# Shaping a nanobody against a Thermoleophilia DUF2294 protein

The starting design is a nanobody that sits against the helices and neighbouring loops of its target, a DUF2294 family protein from Thermoleophilia. Every structure here is predicted, and every binding outcome is inferred from those structures rather than measured.

Target sequence: MTRELERIQGGELLAAISNAMVRLRKEHAGKGPTEAKTYWAGDDMLIVLMGGGYTAAEETLYQEGRGDTVRHSRQAFQDVLEGRMREIIGDMTRREVVAFMSASHQSPDLALEVFVLAPTESDSPTTARDQTSPEG

Starting binder: QVQLVESGGGLVQAGGSLRLSCAASGSISSTYGEGWYRQAPGKQRELVAAIFGGGYTNYADSVKGRFTISRDNAKNTVYLQMNSLKPGDTAVYYCNLNRFVRGRTEAYWGQGTQVTVSS

A model of the two together, with the target as the first chain:
Amino acid sequence: MTRELERIQGGELLAAISNAMVRLRKEHAGKGPTEAKTYWAGDDMLIVLMGGGYTAAEETLYQEGRGDTVRHSRQAFQDVLEGRMREIIGDMTRREVVAFMSASHQSPDLALEVFVLAPTESDSPTTARDQTSPEG
Amino acid sequence: QVQLVESGGGLVQAGGSLRLSCAASGSISSTYGEGWYRQAPGKQRELVAAIFGGGYTNYADSVKGRFTISRDNAKNTVYLQMNSLKPGDTAVYYCNLNRFVRGRTEAYWGQGTQVTVSS
Repeated sequence: MTRELERIQGGELLAAISNAMVRLRKEHAGKGPTEAKTYWAGDDMLIVLMGGGYTAAEETLYQEGRGDTVRHSRQAFQDVLEGRMREIIGDMTRREVVAFMSASHQSPDLALEVFVLAPTESDSPTTARDQTSPEG
Repeated sequence: QVQLVESGGGLVQAGGSLRLSCAASGSISSTYGEGWYRQAPGKQRELVAAIFGGGYTNYADSVKGRFTISRDNAKNTVYLQMNSLKPGDTAVYYCNLNRFVRGRTEAYWGQGTQVTVSS
């Protein structure tokens, strides 16, 4: 019971991150993705996957066989927006973002953002862990 | 150890306003957000509003435009301003405080405060 309530609380953070990332894309490209989902990978990595956001211009380029142009443009936007995205994640989680990685895929239209966070403060000693720790 | 103390609930006429407060005492690290939830008799507890770092917020559709969550960092207190109250807002309101723990998130809950909106 308590752990499920805690996951629901963590889900609210993830939903809020998805919403913030959609809004950011909409502000800079005029149209945002229609779908977005944010996931934890382990304790310290956030993955944001967005889709369905082709602009009219991008759709035209794709339909006319210019998908490479769309891919390069999408990567450039991710690069330009890196600082803003890292600020949003850092602010919302109150944690340091130590790395950012991104990728895009064409057909289907998908954008991936990955944020690596500094570990949370814990007073638990971890020096006794032997390398057989379960995948979590 | 963290203790959450809610205040500001009560009986109010429809159309009126209340401000709920949730003061946190004690020391806690790795917090990422606070929220208000409500539970009416015979219903499941539902999110009302959440606030995260950087002032980012989320609201239930049923309260958007009427309720505002805010935080005073100096007082370690989160507020819920409830305007244009309706009988359907009648519920026990709970605040919570959320933090990261290795392997999971944890929530701390207040005892709840009753809000009753009469027609």

Numbering runs sequentially along each chain, not by an antibody scheme. The binder's CDR2 lays F52 and Y56 on a largely hydrophobic helical surface. CDR1 meets target R94, while F100 in CDR3 nestles beside target L13 and W40. Each step makes substitutions in the incumbent, the best binder so far.

## 1. R99W

R99 in CDR3 has no steady target contact. In this model, R99W appears to leave the binder far worse at binding. No reliable pose emerges, a loss the original contacts do not explain.

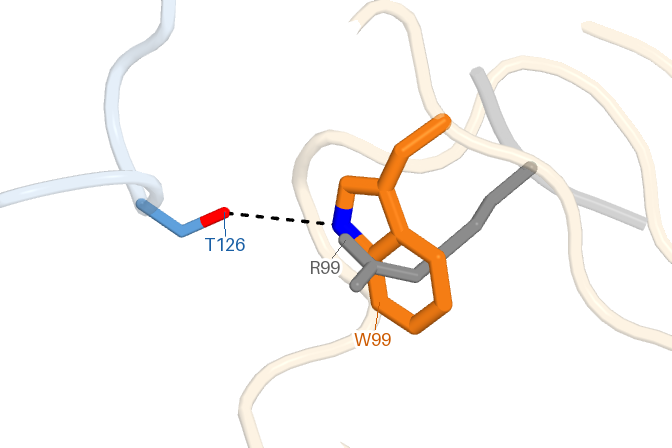
R99W near target T126, with the old side chain gray, the new one orange and target residues blue. Only one of the repeated predictions is pictured each time, with dashes for its possible hydrogen bonds; the discussion ignores those that don't recur across predictions.

## 2. E34D

E34 in CDR1 forms a salt bridge with target R94. Once E34D is in the sequence, predicted affinity is far lower, and the pose is uncertain. Aspartate keeps the charge but is one carbon shorter, so reach may matter.

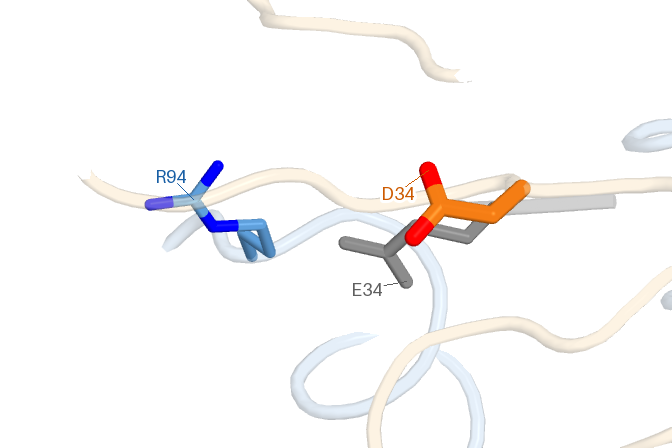
E34D beside target R94.

## 3. F52L/N98S

F52 in CDR2 rests on target E12, L13, A16 and M92, while N98 in CDR3 has no steady partner. When it comes to F52L/N98S, predicted binding gets much worse, with no dependable pose. Losing the ring is a plausible cause, though this pair cannot separate the two effects.

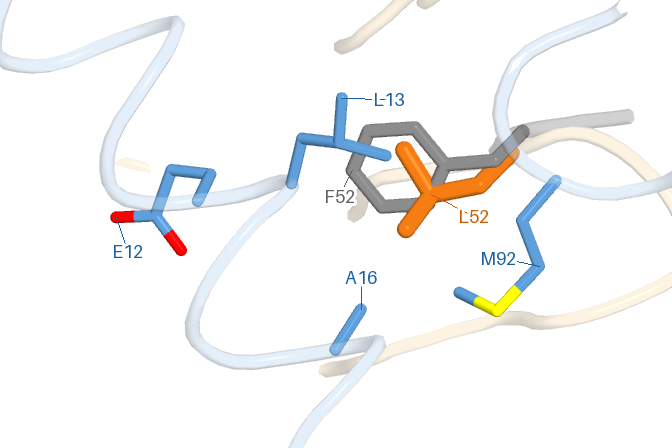
F52L overlaid on the earlier pose, with target E12, L13, A16 and M92.

## 4. F52P/G53R

Next to F52 and its helical patch, binder G53 makes a backbone-to-backbone hydrogen bond with target M92. F52P/G53R sends predicted binding far below the incumbent's. The binder cannot be placed reliably, perhaps because proline and a bulky replacement for glycine distort CDR2.

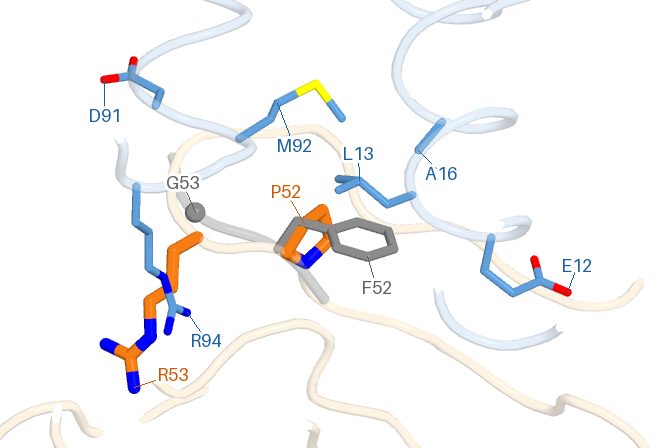
F52P/G53R overlaid on the earlier pose, near target L13, D91 and M92.

## 5. N96Y/R102G

In CDR3, N96 has no steady contact, and R102 grazes target D43, T120 and R129. In this model, N96Y/R102G appears to weaken binding.

The pose shifts: binder Y96 and Y37 meet target E12, binder N58 bonds to target N19, and binder V101 reaches target D123. G102 remains peripheral. Binder F100 loses target L13, however, which may outweigh those gains.

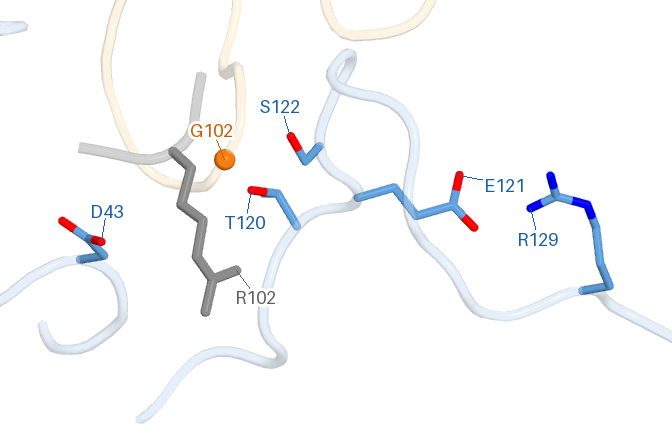
R102G near target D43, T120 and R129.

## 6. Y32V

Y32 in CDR1 lies against target L13 and T93. Once Y32V is in place, affinity is expected to be much lower. No convincing pose remains; valine is probably too short to fill the ring's space.

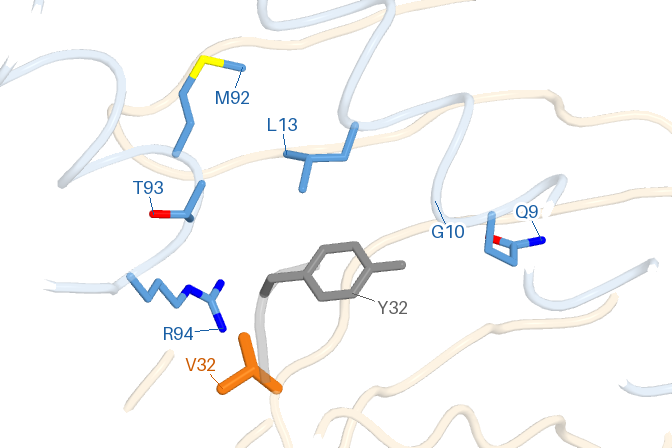
Y32V overlaid on the earlier pose, near target L13, T93 and R94.

## 7. F52L

This step changes only F52, the CDR2 ring covering target E12, L13, A16 and M92. With F52L, modelled binding gets far worse, and the pose is unresolved. F52L is thus enough to account for step 3. Leucine is also hydrophobic, which suggests that the patch needs a broad, flat ring.

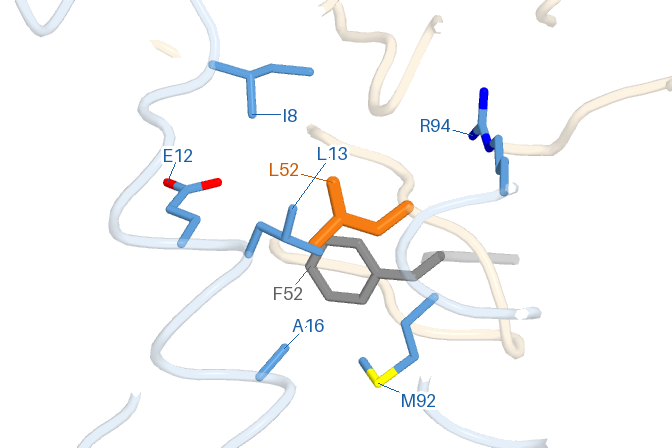
F52L among target E12, L13, A16 and M92.

## 8. E34A/F52P

Binder E34 pairs with target R94, and binder F52 covers the helical patch. E34A/F52P puts predicted binding far down against the incumbent. There is no trustworthy pose, and losing either the charge or the ring could be responsible.

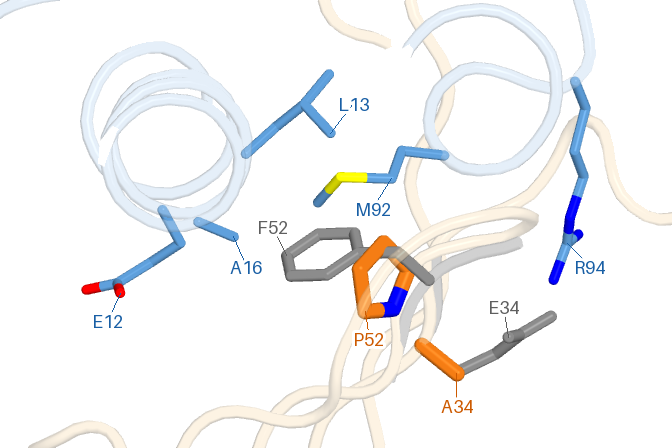
E34A/F52P overlaid on the earlier pose, near target L13, M92 and R94.

## 9. F52A/G53K

Binder F52 and G53 both touch target M92, through side chain and backbone respectively. In this model, F52A/G53K appears to leave a far poorer binder, with no settled placement. Alanine probably leaves a hollow, and lysine may crowd the CDR2 turn.

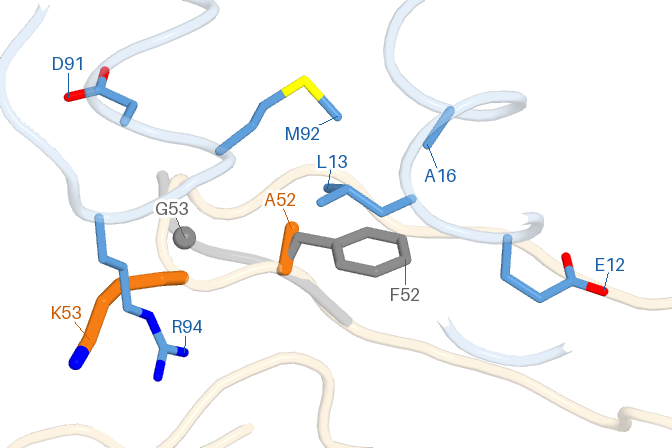
F52A/G53K overlaid on the earlier pose, near target A16, D91 and M92.

## 10. G103N/R104K

In CDR3, the G103 backbone hydrogen-bonds to target D43, and R104 brushes target E6. Once G103N/R104K is in the sequence, predicted affinity is about unchanged, so the starting design stays.

N103 hydrogen-bonds to target R95 and T120, and K104 forms a salt bridge with target D43. Binder F100 again loses target L13. That loss, or the cost of stripping water from polar groups, may cancel the gains.

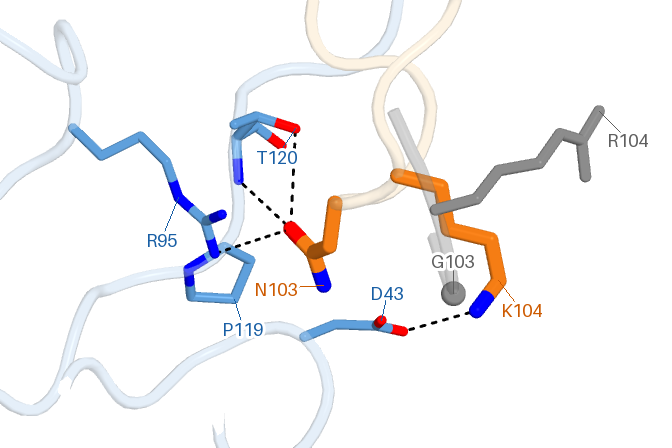
G103N/R104K near target D43, R95 and T120, with the old binder overlaid on the new pose.

## 11. F100Y/R102W

In CDR3, F100 sits among target L13, W40, T93, R95 and T120, while R102 only skims the surface. When it comes to F100Y/R102W, computed binding gets much worse. The pose is unreliable, and either an added hydroxyl in a snug site or tryptophan's bulk might be the reason.

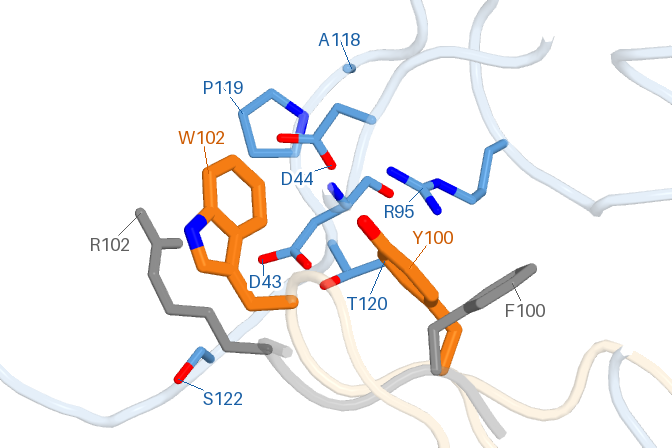
F100Y/R102W overlaid on the earlier pose, near target D43, R95 and T120.

## 12. R99W/T105Q

In CDR3, R99 lacks a steady partner, and T105 lightly touches target E6 and G10. R99W/T105Q lifts predicted binding above the incumbent's, and both substitutions are carried forward.

In a shifted pose, W99 lies against target L5 and P125. Q105 packs against target I8, pairs backbones with it and hydrogen-bonds to target W40. The backbones of binder S29 and G103 also gain bonds to target R94 and T120, respectively. Since R99W alone fares badly, Q105 may support a pose that accommodates tryptophan. T105Q is not tested alone, so W99's contribution remains unclear.

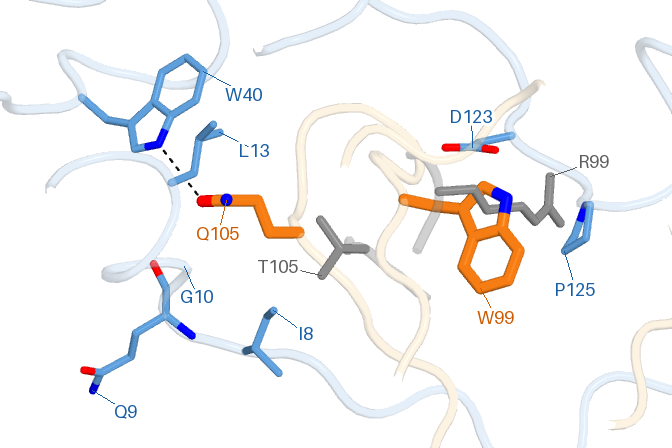
R99W/T105Q with target I8, W40 and P125.

## 13. F52N

In the new incumbent, F52 still covers target E12, L13, A16 and M92. In this model, F52N appears to weaken binding greatly, leaving no credible pose. A small polar amide is probably a poor match for this hydrophobic surface.

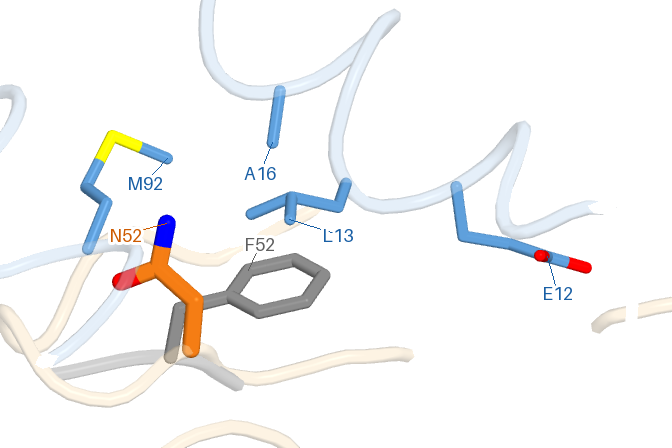
F52N overlaid on the earlier pose, with target E12, L13, A16 and M92.

## 14. N98K

N98 in CDR3 now just reaches target I8. Once N98K is in the sequence, predicted affinity is higher, and the substitution is kept.

K98 lies along target I8 and E12 and forms a salt bridge with the latter. Lysine likely suits this spot because its hydrocarbon stem can pack while its charged tip meets the acid. Elsewhere, the backbone of binder R102 gains a bond to target T120, and binder Q105 loses its bond to target W40.

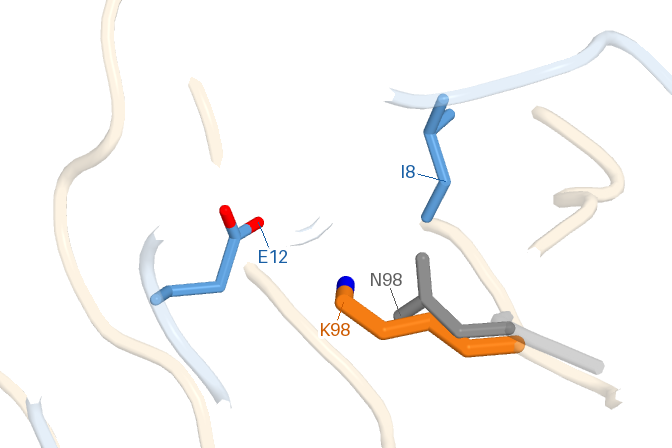
N98K with target I8 and E12.

## 15. Y108W

Y108 in CDR3 leans on target R3. With Y108W, predicted binding stays about where it was, and tyrosine is retained. W108 spreads across target R3, E4 and L5, but extra contact with a possibly mobile chain end may be worth little.

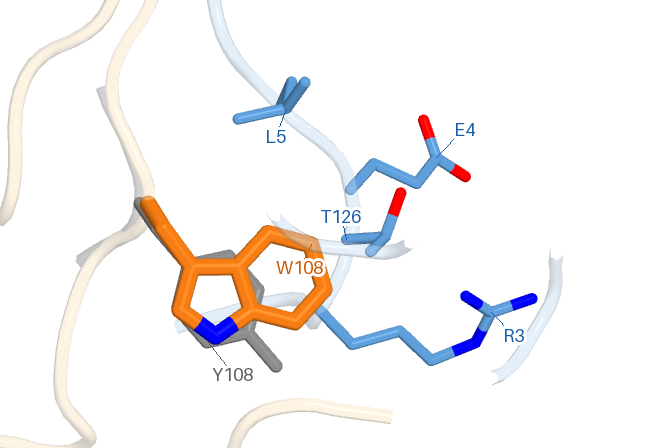
Y108W beside target R3, E4 and L5.

## 16. Y56K/Y108H

Y56 in CDR2 rests on target A20, I88 and M92, and binder Y108 on target R3. Y56K/Y108H drops predicted binding far below the incumbent's, with no clear pose. Placing a charge on the hydrophobic patch is the likelier cause, although neither substitution is tested alone.

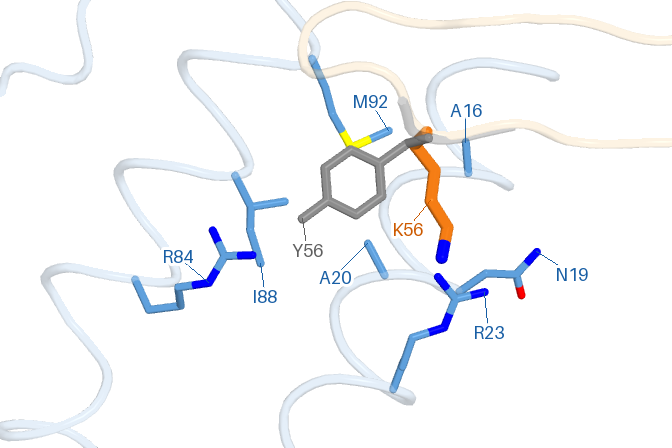
Y56K overlaid on the earlier pose, near target A20, I88 and M92.

## 17. N58Y

N58 in CDR2 touches target E12 and hydrogen-bonds to its backbone. In this model, N58Y appears to improve binding, and it joins the incumbent.

Y58 covers target E12, A15 and A16. Small alanines leave room for a ring to lie close to the helix, which probably repays the lost hydrogen bond. Binder K98 gives up its packing against target E12 but keeps the salt bridge.

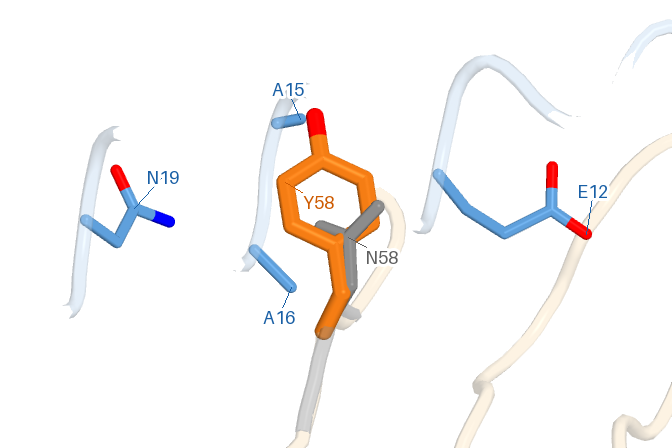
N58Y with target E12, A15 and A16.

## 18. S30I

S30 in CDR1 makes no lasting target contact. Once S30I is in place, expected affinity is essentially unchanged, and the incumbent stands. I30 meets target R94, but binder S29 and T31 lose their backbone hydrogen bonds to that residue, suggesting an even trade.

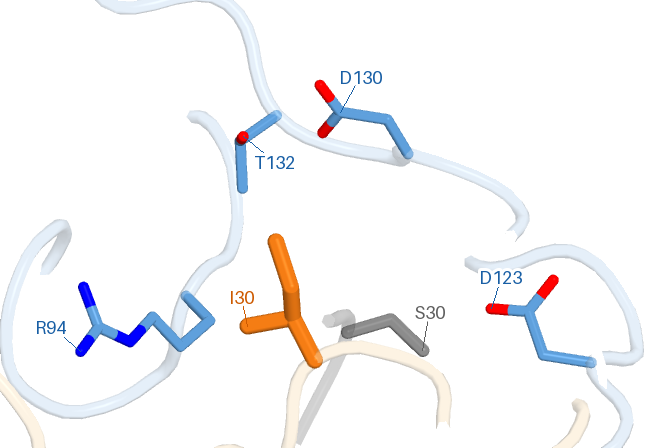
S30I near target R94.

## What this target wants

The best design carries N58Y/N98K/R99W/T105Q. It has a confidently modelled interface and is predicted to bind far better than the starting design.

Final binder: QVQLVESGGGLVQAGGSLRLSCAASGSISSTYGEGWYRQAPGKQRELVAAIFGGGYTYYADSVKGRFTISRDNAKNTVYLQMNSLKPGDTAVYYCNLKWFVRGRQEAYWGQGTQVTVSS

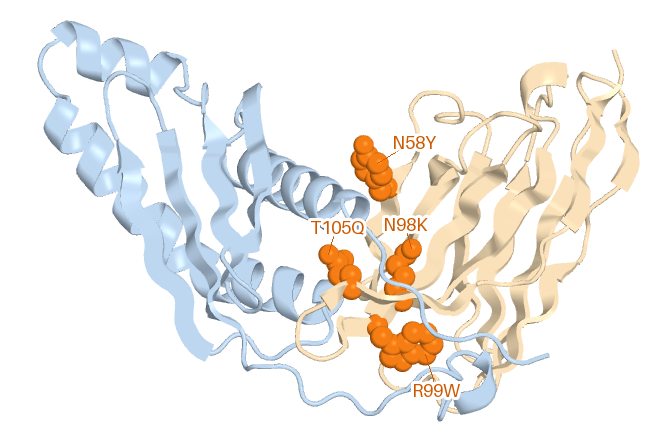
The final complex, with the target pale blue, the binder pale orange and side chains that differ from the start as orange spheres.

The predictions favor an aromatic core on the binder: F52, Y56 and Y58 across the target's helices, with Y32 and F100 around target L13 and T93. Beside that core, they favor a long, positive side chain at binder position 98 to pair with target E12. They also favor W99 and Q105 together, which lie along the target's N-terminal loop.

They argue against replacing binder F52 with anything smaller, even leucine, and against shrinking Y32 or introducing R99W alone. Binder E34 is best kept, although its starting salt bridge is not among the final contacts. Keeping binder G53, Y56 and F100 also looks prudent, though that evidence comes only from paired substitutions. Extra contacts at the rim bring little predicted benefit when they displace existing packing or backbone hydrogen bonds.